Interviewer: What is the target?

Designer: An HTH cro/C1-type domain-containing protein from Tissierella, possibly just one domain of it. The site is a mostly helical surface, with hydrophobic residues among charged and polar ones. All structures and binding effects here are predictions from modelled interfaces, not measurements.

Interviewer: The target sequence is MIITRELLINKRIENKLTQKNLAEIIGISQQMISLIETEKRKPTIEIAKRLEILFKTPMEELFPDIFSNIN

The starting binder, a 123-residue nanobody, is QVQLQESGGGLVQAGGSLRLTCALSERTDSFGVLGWFRQPPGKEREFVASLFTSDGITHYTDSVKGRFTISRDNAENTLYLQMNSLKTEDTAVYYCAAFPSDRSDRGPVPLYWGQGTQVTVSS

Structure prediction before any mutation:
């Protein structure tokens, strides 16, 4: 199975962050990060914006499964 | 190249206070997120606090809420951690962190870390 949010996961790993660290930095639960990374939950606009800020990466690239289907 | 240098660590008795300073080579507004982490003896590095520079929103690990305050002075290129009511459990090497500089045309820009400053809390 190909995970469409691979860039999000890679940005976390490149920054040496655990899911717990990432969740703590942006103020949500580790469980929420896990659900978001595995495509079991859509991020809220606020969460997507925090991740875009943190990684300086457009949310459309972090979440291509959400935004790439809106051509 | 972004450089971060921590200072202000040392030996302090429980109940005391310290203020850690992180000198950045750029304005604090050059980063989306600034933070502090710590590594206690024999343990993994753990999150302490974060600051989002655009709106000033902060987050803290539960064990330091109400005791520690993250802040910055953009004019001085400086990040701070005010640590009050220190406990022996706060003993660690403290690292400042900055996420990421505006270098998007060169691919992924990793988190920048300082070299760390030792804080030792004695009873």
């Amino acid at each position: 199975m190909i995970i469409t949010r691979e860039l999000l996961i890679n940005k976390r790993i490149e920054n040496k962050l655990t899911q717990k660290n990432l969740a703590e930095i942006i103020g949500i639960s580790q469980q929420m990060i896990s659900l978001i990374e595995t495509e079991k939950r859509k991020p809220t606009i606020e969460i997507a914006k925090r991740l875009e800020i943190l990684f300086k990466t457009p949310m459309e690239e972090l979440f291509p499964d959400i935004f790439s289907n809106i051509n | 190249q972004v450089q971060l240098q921590e200072s202000g660590g040392g030996l302090v008795q429980a109940g005391g206070s310290l203020r850690l300073t992180c000198a950045l080579s750029e304005r604090t507004d050059s980063f989306g997120v600034l933070g502090w982490f710590r590594q206690p003896p024999g343990k993994e590095r753990e999150f302490v606090a974060s600051l989002f520079t655009s709106d000033g929103i902060t987050h803290y690990t539960d064990s330091v809420k109400g005791r520690f305050t993250i802040s910055r002075d953009n004019a001085e290129n400086t990040l701070y951690l005010q640590m009050n009511s220190l406990k022996t459990e706060d003993t660690a090497v403290y690292y400042c962190a900055a996420f990421p500089s505006d270098r998007s045309d060169r691919g992924p820009v990793p988190l920048y870390w300082g070299q760390g400053t030792q804080v030792t809390v004695s009873s």

Numbering runs sequentially along each chain. How do they meet?

Designer: The binder's framework residues Phe37 and Phe47, with Ser50 and Phe52 of CDR2 and Phe99 of CDR3, gather around target Ile25. Binder Val33 lies against target Leu54, and binder Asp55 forms a salt bridge with target Arg50. Each step modifies the best design so far, the template.

Interviewer: What does T53V/P108G do?

Designer: It ranks better and becomes the template. Binder position 53, in CDR2, has no lasting target contact as threonine or valine. In CDR3, Pro108 rests against target Glu14, a contact glycine gives up. Glycine may let the loop settle more comfortably, but the contacts don't explain the gain, and either substitution could be responsible.

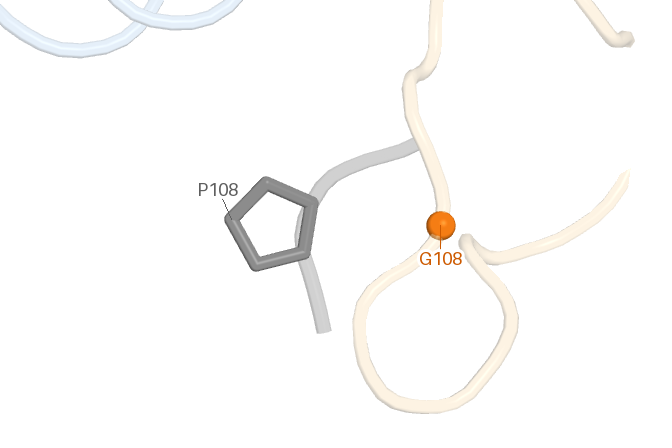
P108G, with the earlier binder overlaid on the new pose and no target residue near enough to draw; close-ups show old side chains gray, new ones orange and target residues blue. Only one of the repeated predictions is pictured each time, with dashes for its possible hydrogen bonds; some don't hold up in repeat predictions, and the text doesn't count them.

Interviewer: And P100D, in CDR3?

Designer: The predicted effect is negative, so proline stays. Binder Pro100 only grazes target Lys56, whereas aspartate forms a salt bridge with it. Stripping water from a charged group may cost more than the pairing repays, though the contacts alone don't account for the loss.

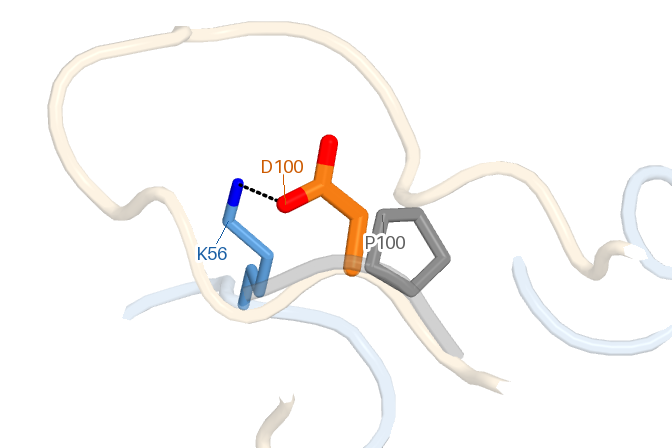
P100D beside target Lys56.

Interviewer: How does F99L/S101E fare?

Designer: Computed binding goes down sharply. Binder Phe99 spans target Leu17, Ile25 and Leu54, but leucine reaches only Leu54, and binder Phe37 also loses Ile25. Glu101 keeps serine's backbone hydrogen bond to target Lys56 and leans against that residue, while binder Arg103 gains a bond to the target's Leu54 backbone. Thinner hydrophobic packing is a plausible cause, although this step doesn't isolate it.

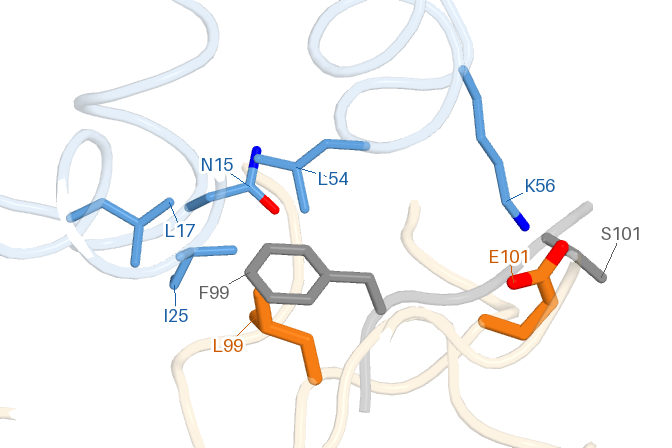
F99L/S101E with target Asn15, Leu17, Ile25, Leu54 and Lys56.

Interviewer: What about S50Y/F99I?

Designer: The calculation strongly disfavors it and gives no reliable binding arrangement. In the template, the small binder Ser50 sits against target Ile25 and hydrogen-bonds to its backbone. Tyrosine may crowd that spot, and a branched isoleucine at 99 may cover less than the phenylalanine ring does. Either could be the problem.

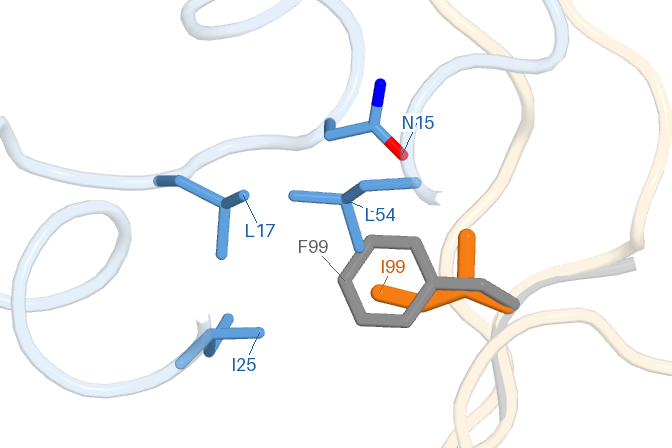
F99I, overlaid on the earlier design's pose, with target Asn15, Leu17, Ile25 and Leu54.

Interviewer: What happens with I57T in CDR2?

Designer: The modelled interface deteriorates. Binder Ile57 lies against target Arg50, while threonine hardly reaches it, and binder Asp55 loses its salt bridge to the same arginine. The larger, nonpolar isoleucine probably holds the arginine in position for that pairing, and it stays.

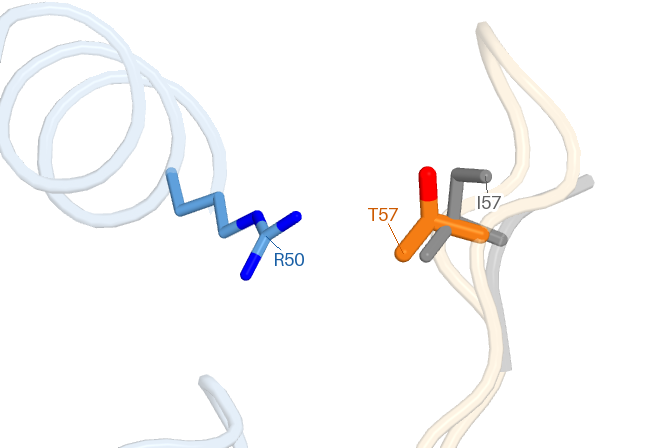
I57T beside target Arg50.

Interviewer: And G107S/P110N, both in CDR3?

Designer: Computed binding goes up, and both substitutions enter the template. Binder position 107 has no persistent contact either way. Pro110 simply rests on target Asn15, whereas Asn110 makes a backbone hydrogen bond to it and lies against target Phe55 and Lys56. Binder Phe52 loses target Ile25, and binder Ser101 loses its bond to Lys56. Replacing proline frees a backbone NH and loosens the chain, which may help, but Ser107 could contribute too.

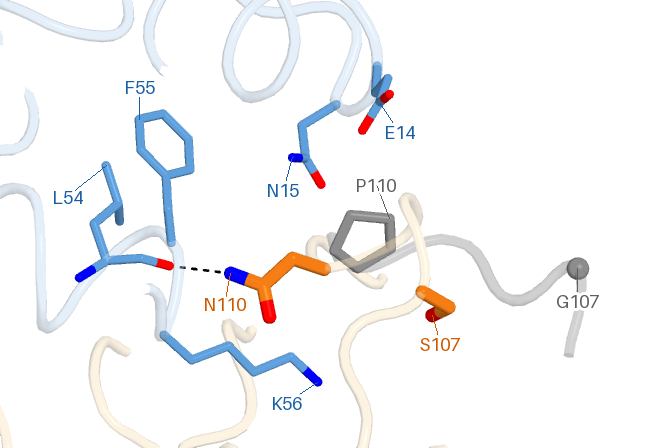
G107S/P110N with target Glu14, Asn15, Leu54, Phe55 and Lys56.

Interviewer: What does the neighboring L111A do?

Designer: It ranks about the same, so leucine is kept. Alanine loses the side-chain contact with target Asn15 but preserves the backbone hydrogen bond. Elsewhere, gains and losses seem to offset each other: binder Phe52 regains target Ile25 and binder Phe37 reaches target Asn21, while binder Phe99 loses Ile25 and binder Asn110 loses its bond to Asn15. The leucine side chain appears dispensable.

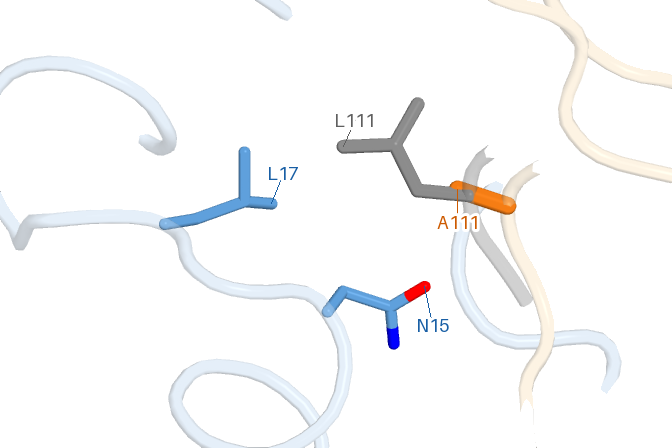
L111A with target Asn15 and Leu17.

Interviewer: How about F52E in CDR2?

Designer: The predicted effect is strongly negative, and no dependable pose emerges. The ring of binder Phe52 fits against target Ile26, Arg50 and Ile53. Glutamate could in principle pair with the arginine, but it would put a charge beside the isoleucines and remove the broad nonpolar face that seems to suit them.

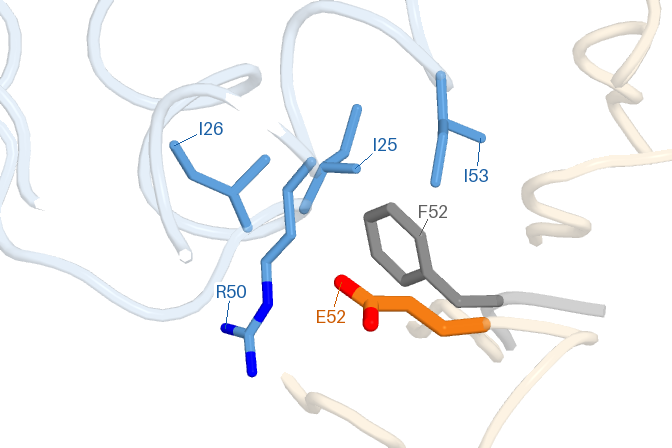
F52E with target Ile25, Ile26, Arg50 and Ile53.

Interviewer: And F52W/N110P?

Designer: That ranks far worse. Binder Trp52 keeps phenylalanine's partners and adds both contact with target Ile25 and a hydrogen bond to its backbone. However, binder Ile57 loses target Arg50, and binder Arg106 loses a salt bridge to target Glu61. Restoring Pro110 also removes the backbone bond to target Asn15 and the contacts with Phe55 and Lys56. The bulkier ring, the proline or both may be to blame.

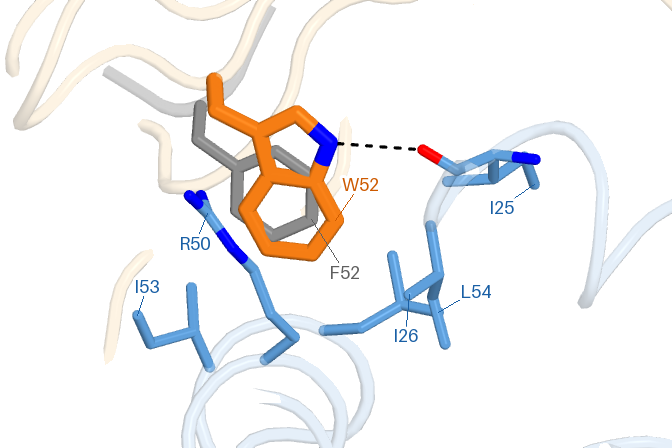
F52W with target Ile25, Ile26, Arg50, Ile53 and Leu54.

Interviewer: What comes of D29S, in CDR1?

Designer: Computed binding is essentially unchanged, and the template keeps aspartate. Neither side chain at binder position 29 stays in touch with the target, so removing the charge presumably matters little.

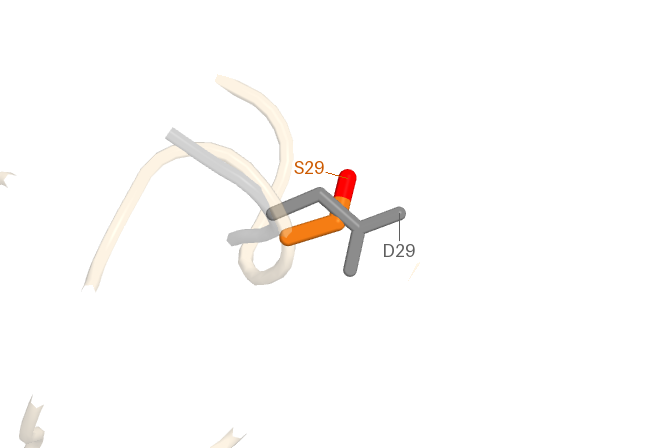
D29S, with no target residue close enough to draw.

Interviewer: What about F52L/F99Y?

Designer: It is heavily disfavored by the calculation, which cannot place the binder with confidence. Both template phenylalanines face hydrophobic target residues: Phe52 meets Ile26 and Ile53, and Phe99 meets Ile25 and Leu54. Leucine offers less surface, and tyrosine may push a hydroxyl into nonpolar surroundings. Their separate effects are unknown.

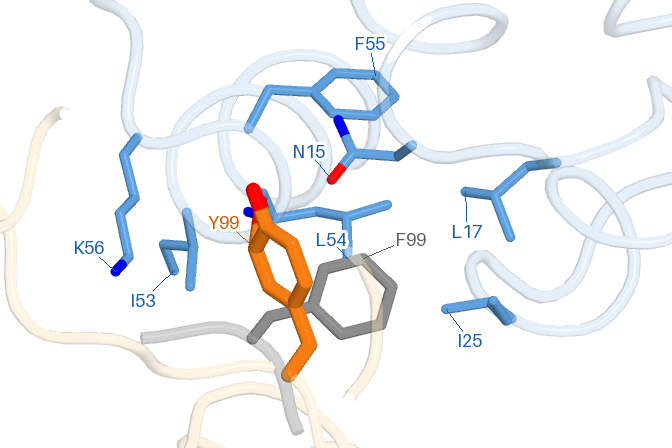
F99Y among target residues including Leu17, Ile25, Leu54 and Phe55.

Interviewer: And S50F/L111Y?

Designer: The modelled interface deteriorates severely, leaving no trustworthy pose. Phenylalanine cannot make a side-chain hydrogen bond as binder Ser50 can, and it needs much more room beside target Ile25. That echoes the step containing S50Y, but tyrosine at binder position 111 could also disturb the contact with target Asn15.

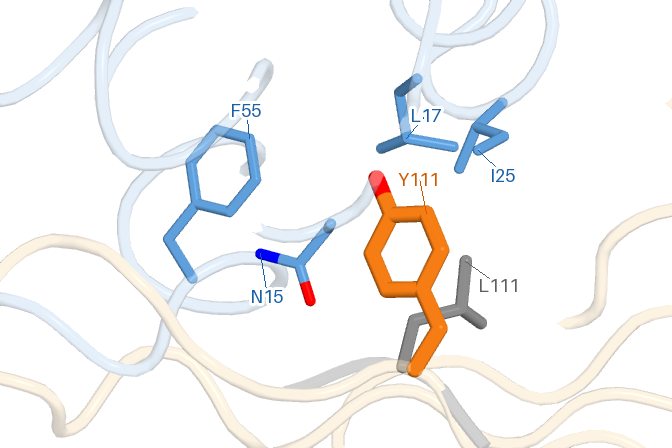
L111Y, overlaid on the earlier design's pose, with target Asn15, Leu17, Ile25 and Phe55.

Interviewer: How does P100I/D105A fare in CDR3?

Designer: The predicted effect is neutral, and neither substitution is adopted. Binder Ile100, like proline, just brushes target Lys56. Ala105 loses aspartate's backbone hydrogen bond to Lys56 and only skims target Lys11. Binder Arg103 also leaves Lys56, but binder Asn110 gains a hydrogen bond to target Asn15, which may compensate.

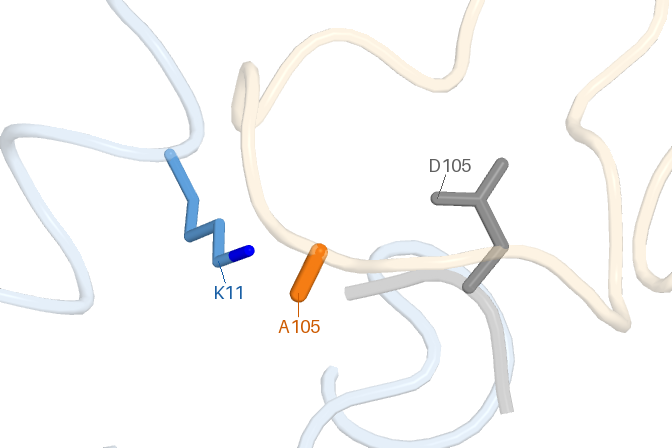
D105A, with the earlier binder overlaid on the new pose, near target Lys11.

Interviewer: What does D55E/L111Y do?

Designer: Computed binding drops steeply. Binder Glu55 keeps the charge but loses the salt bridge to target Arg50, barely reaching Lys49 and Ile53 instead. Binder Ile57 comes off Arg50 as well. Tyr111 loses the backbone bond to target Asn15, and binder Phe99 loses target Ile25, although Phe52 regains it. Both replacements may be too large for their positions, but this step cannot apportion the loss.

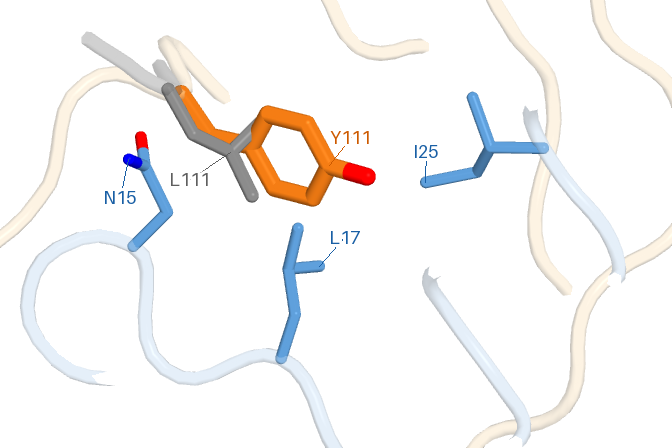
L111Y with target Asn15, Leu17 and Ile25.

Interviewer: And P100Q?

Designer: The modelled interface improves, making this the template. Binder Gln100 hydrogen-bonds to target Lys56, which proline scarcely touches. Binder Gly108 and Asn110 gain hydrogen bonds to target Asn15, though binder Arg106 loses its salt bridge with target Glu61. Set against aspartate and isoleucine, this suggests that a long, neutral, polar side chain suits the position, engaging the lysine without the cost of burying another charge.

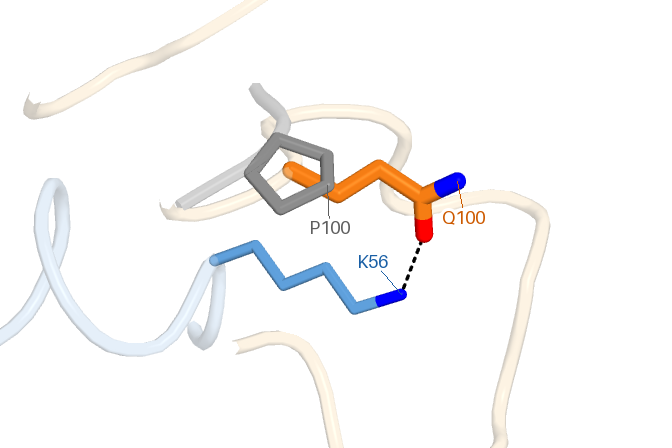
P100Q beside target Lys56.

Interviewer: What about S107P/N110F?

Designer: It ranks much worse. Binder Ser107 grazes target Lys11 and Lys56, while proline makes no lasting contact. Phe110 keeps a backbone bond to target Asn15 but loses asparagine's further bonds to Asn15 and the Leu54 backbone, along with its Lys56 contact. Binder Asp102 and Asp105 lose their backbone bonds to Lys56, and binder Leu111 its bond to Asn15. A stiffer loop, the missing amide or both could unravel this network.

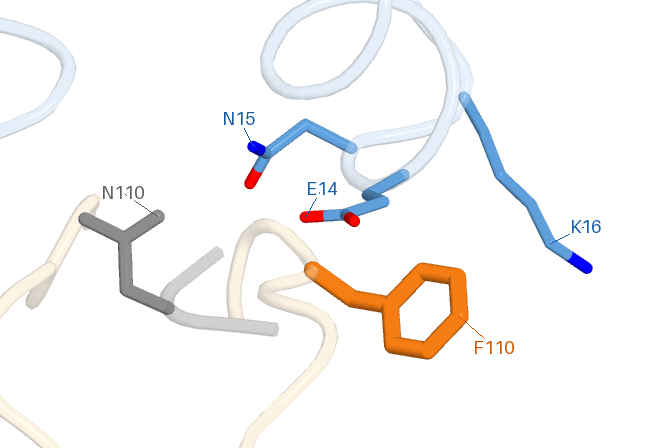
N110F, with the earlier binder overlaid on the new pose, near target Glu14, Asn15 and Lys16.

Interviewer: And G32N/S107Q?

Designer: The calculation disfavors it by a wide margin. In CDR1, binder Gly32 only brushes target Ile53, whereas asparagine hydrogen-bonds to the target's Leu54 backbone. Binder Gln107 adds a backbone bond to target Lys11. Yet binder Asp102, Arg103 and Asp105 all lose contacts with target Lys56. Either larger side chain may shift CDR3, giving up more than the new bonds supply.

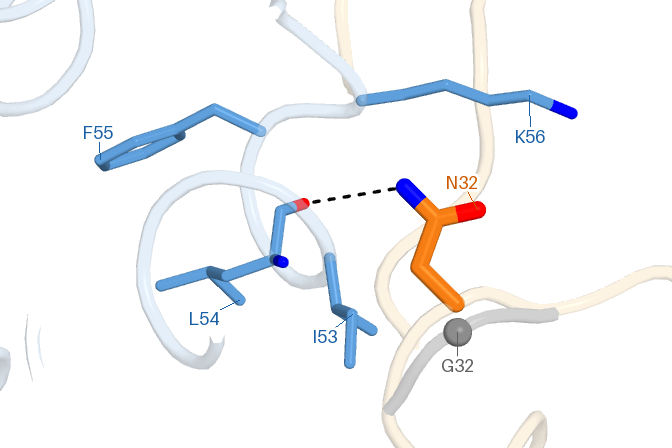
G32N with target Ile53, Leu54, Phe55 and Lys56.

Interviewer: Which design is best overall?

Designer: The one carrying T53V/P100Q/G107S/P108G/P110N. It ranks far better than the start, and its interface is confidently predicted.

Its sequence is QVQLQESGGGLVQAGGSLRLTCALSERTDSFGVLGWFRQPPGKEREFVASLFVSDGITHYTDSVKGRFTISRDNAENTLYLQMNSLKTEDTAVYYCAAFQSDRSDRSGVNLYWGQGTQVTVSS

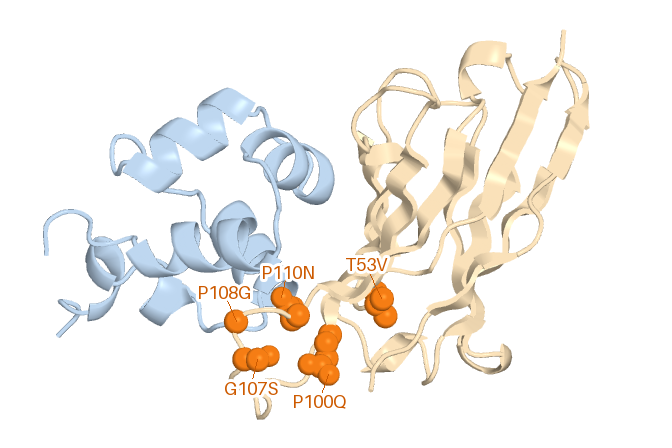
The final complex, with the target pale blue, the binder pale orange and side chains that differ from the start as orange spheres.

Interviewer: So what does this target want from a binder?

Designer: The predictions favor hydrophobic cover for target Leu17, Ile25, Ile26, Ile53 and Leu54, supplied by binder Phe52 and Phe99 with Val33, Phe37 and Phe47. They favor a small, hydrogen-bonding serine at binder position 50, and Asp55 backed by nonpolar Ile57 at target Arg50.

Target Asn15 and Lys56 appear to want a polar CDR3 network: neutral amides at binder positions 100 and 110, plus backbone bonds from Asp102, Asp105, Gly108 and Leu111. Serine at binder position 29 and alanine at 111 are each tolerated.

The clearest things to avoid, each disfavored on its own, are glutamate at binder position 52, threonine at 57 and aspartate at 100. Replacing Phe99, enlarging positions 32, 50, 52, 55, 107 or 111, and putting proline or phenylalanine at 110 also look unfavorable, though that evidence comes only from paired substitutions. Throughout, the predictions favor new contacts that leave the surrounding interface largely intact.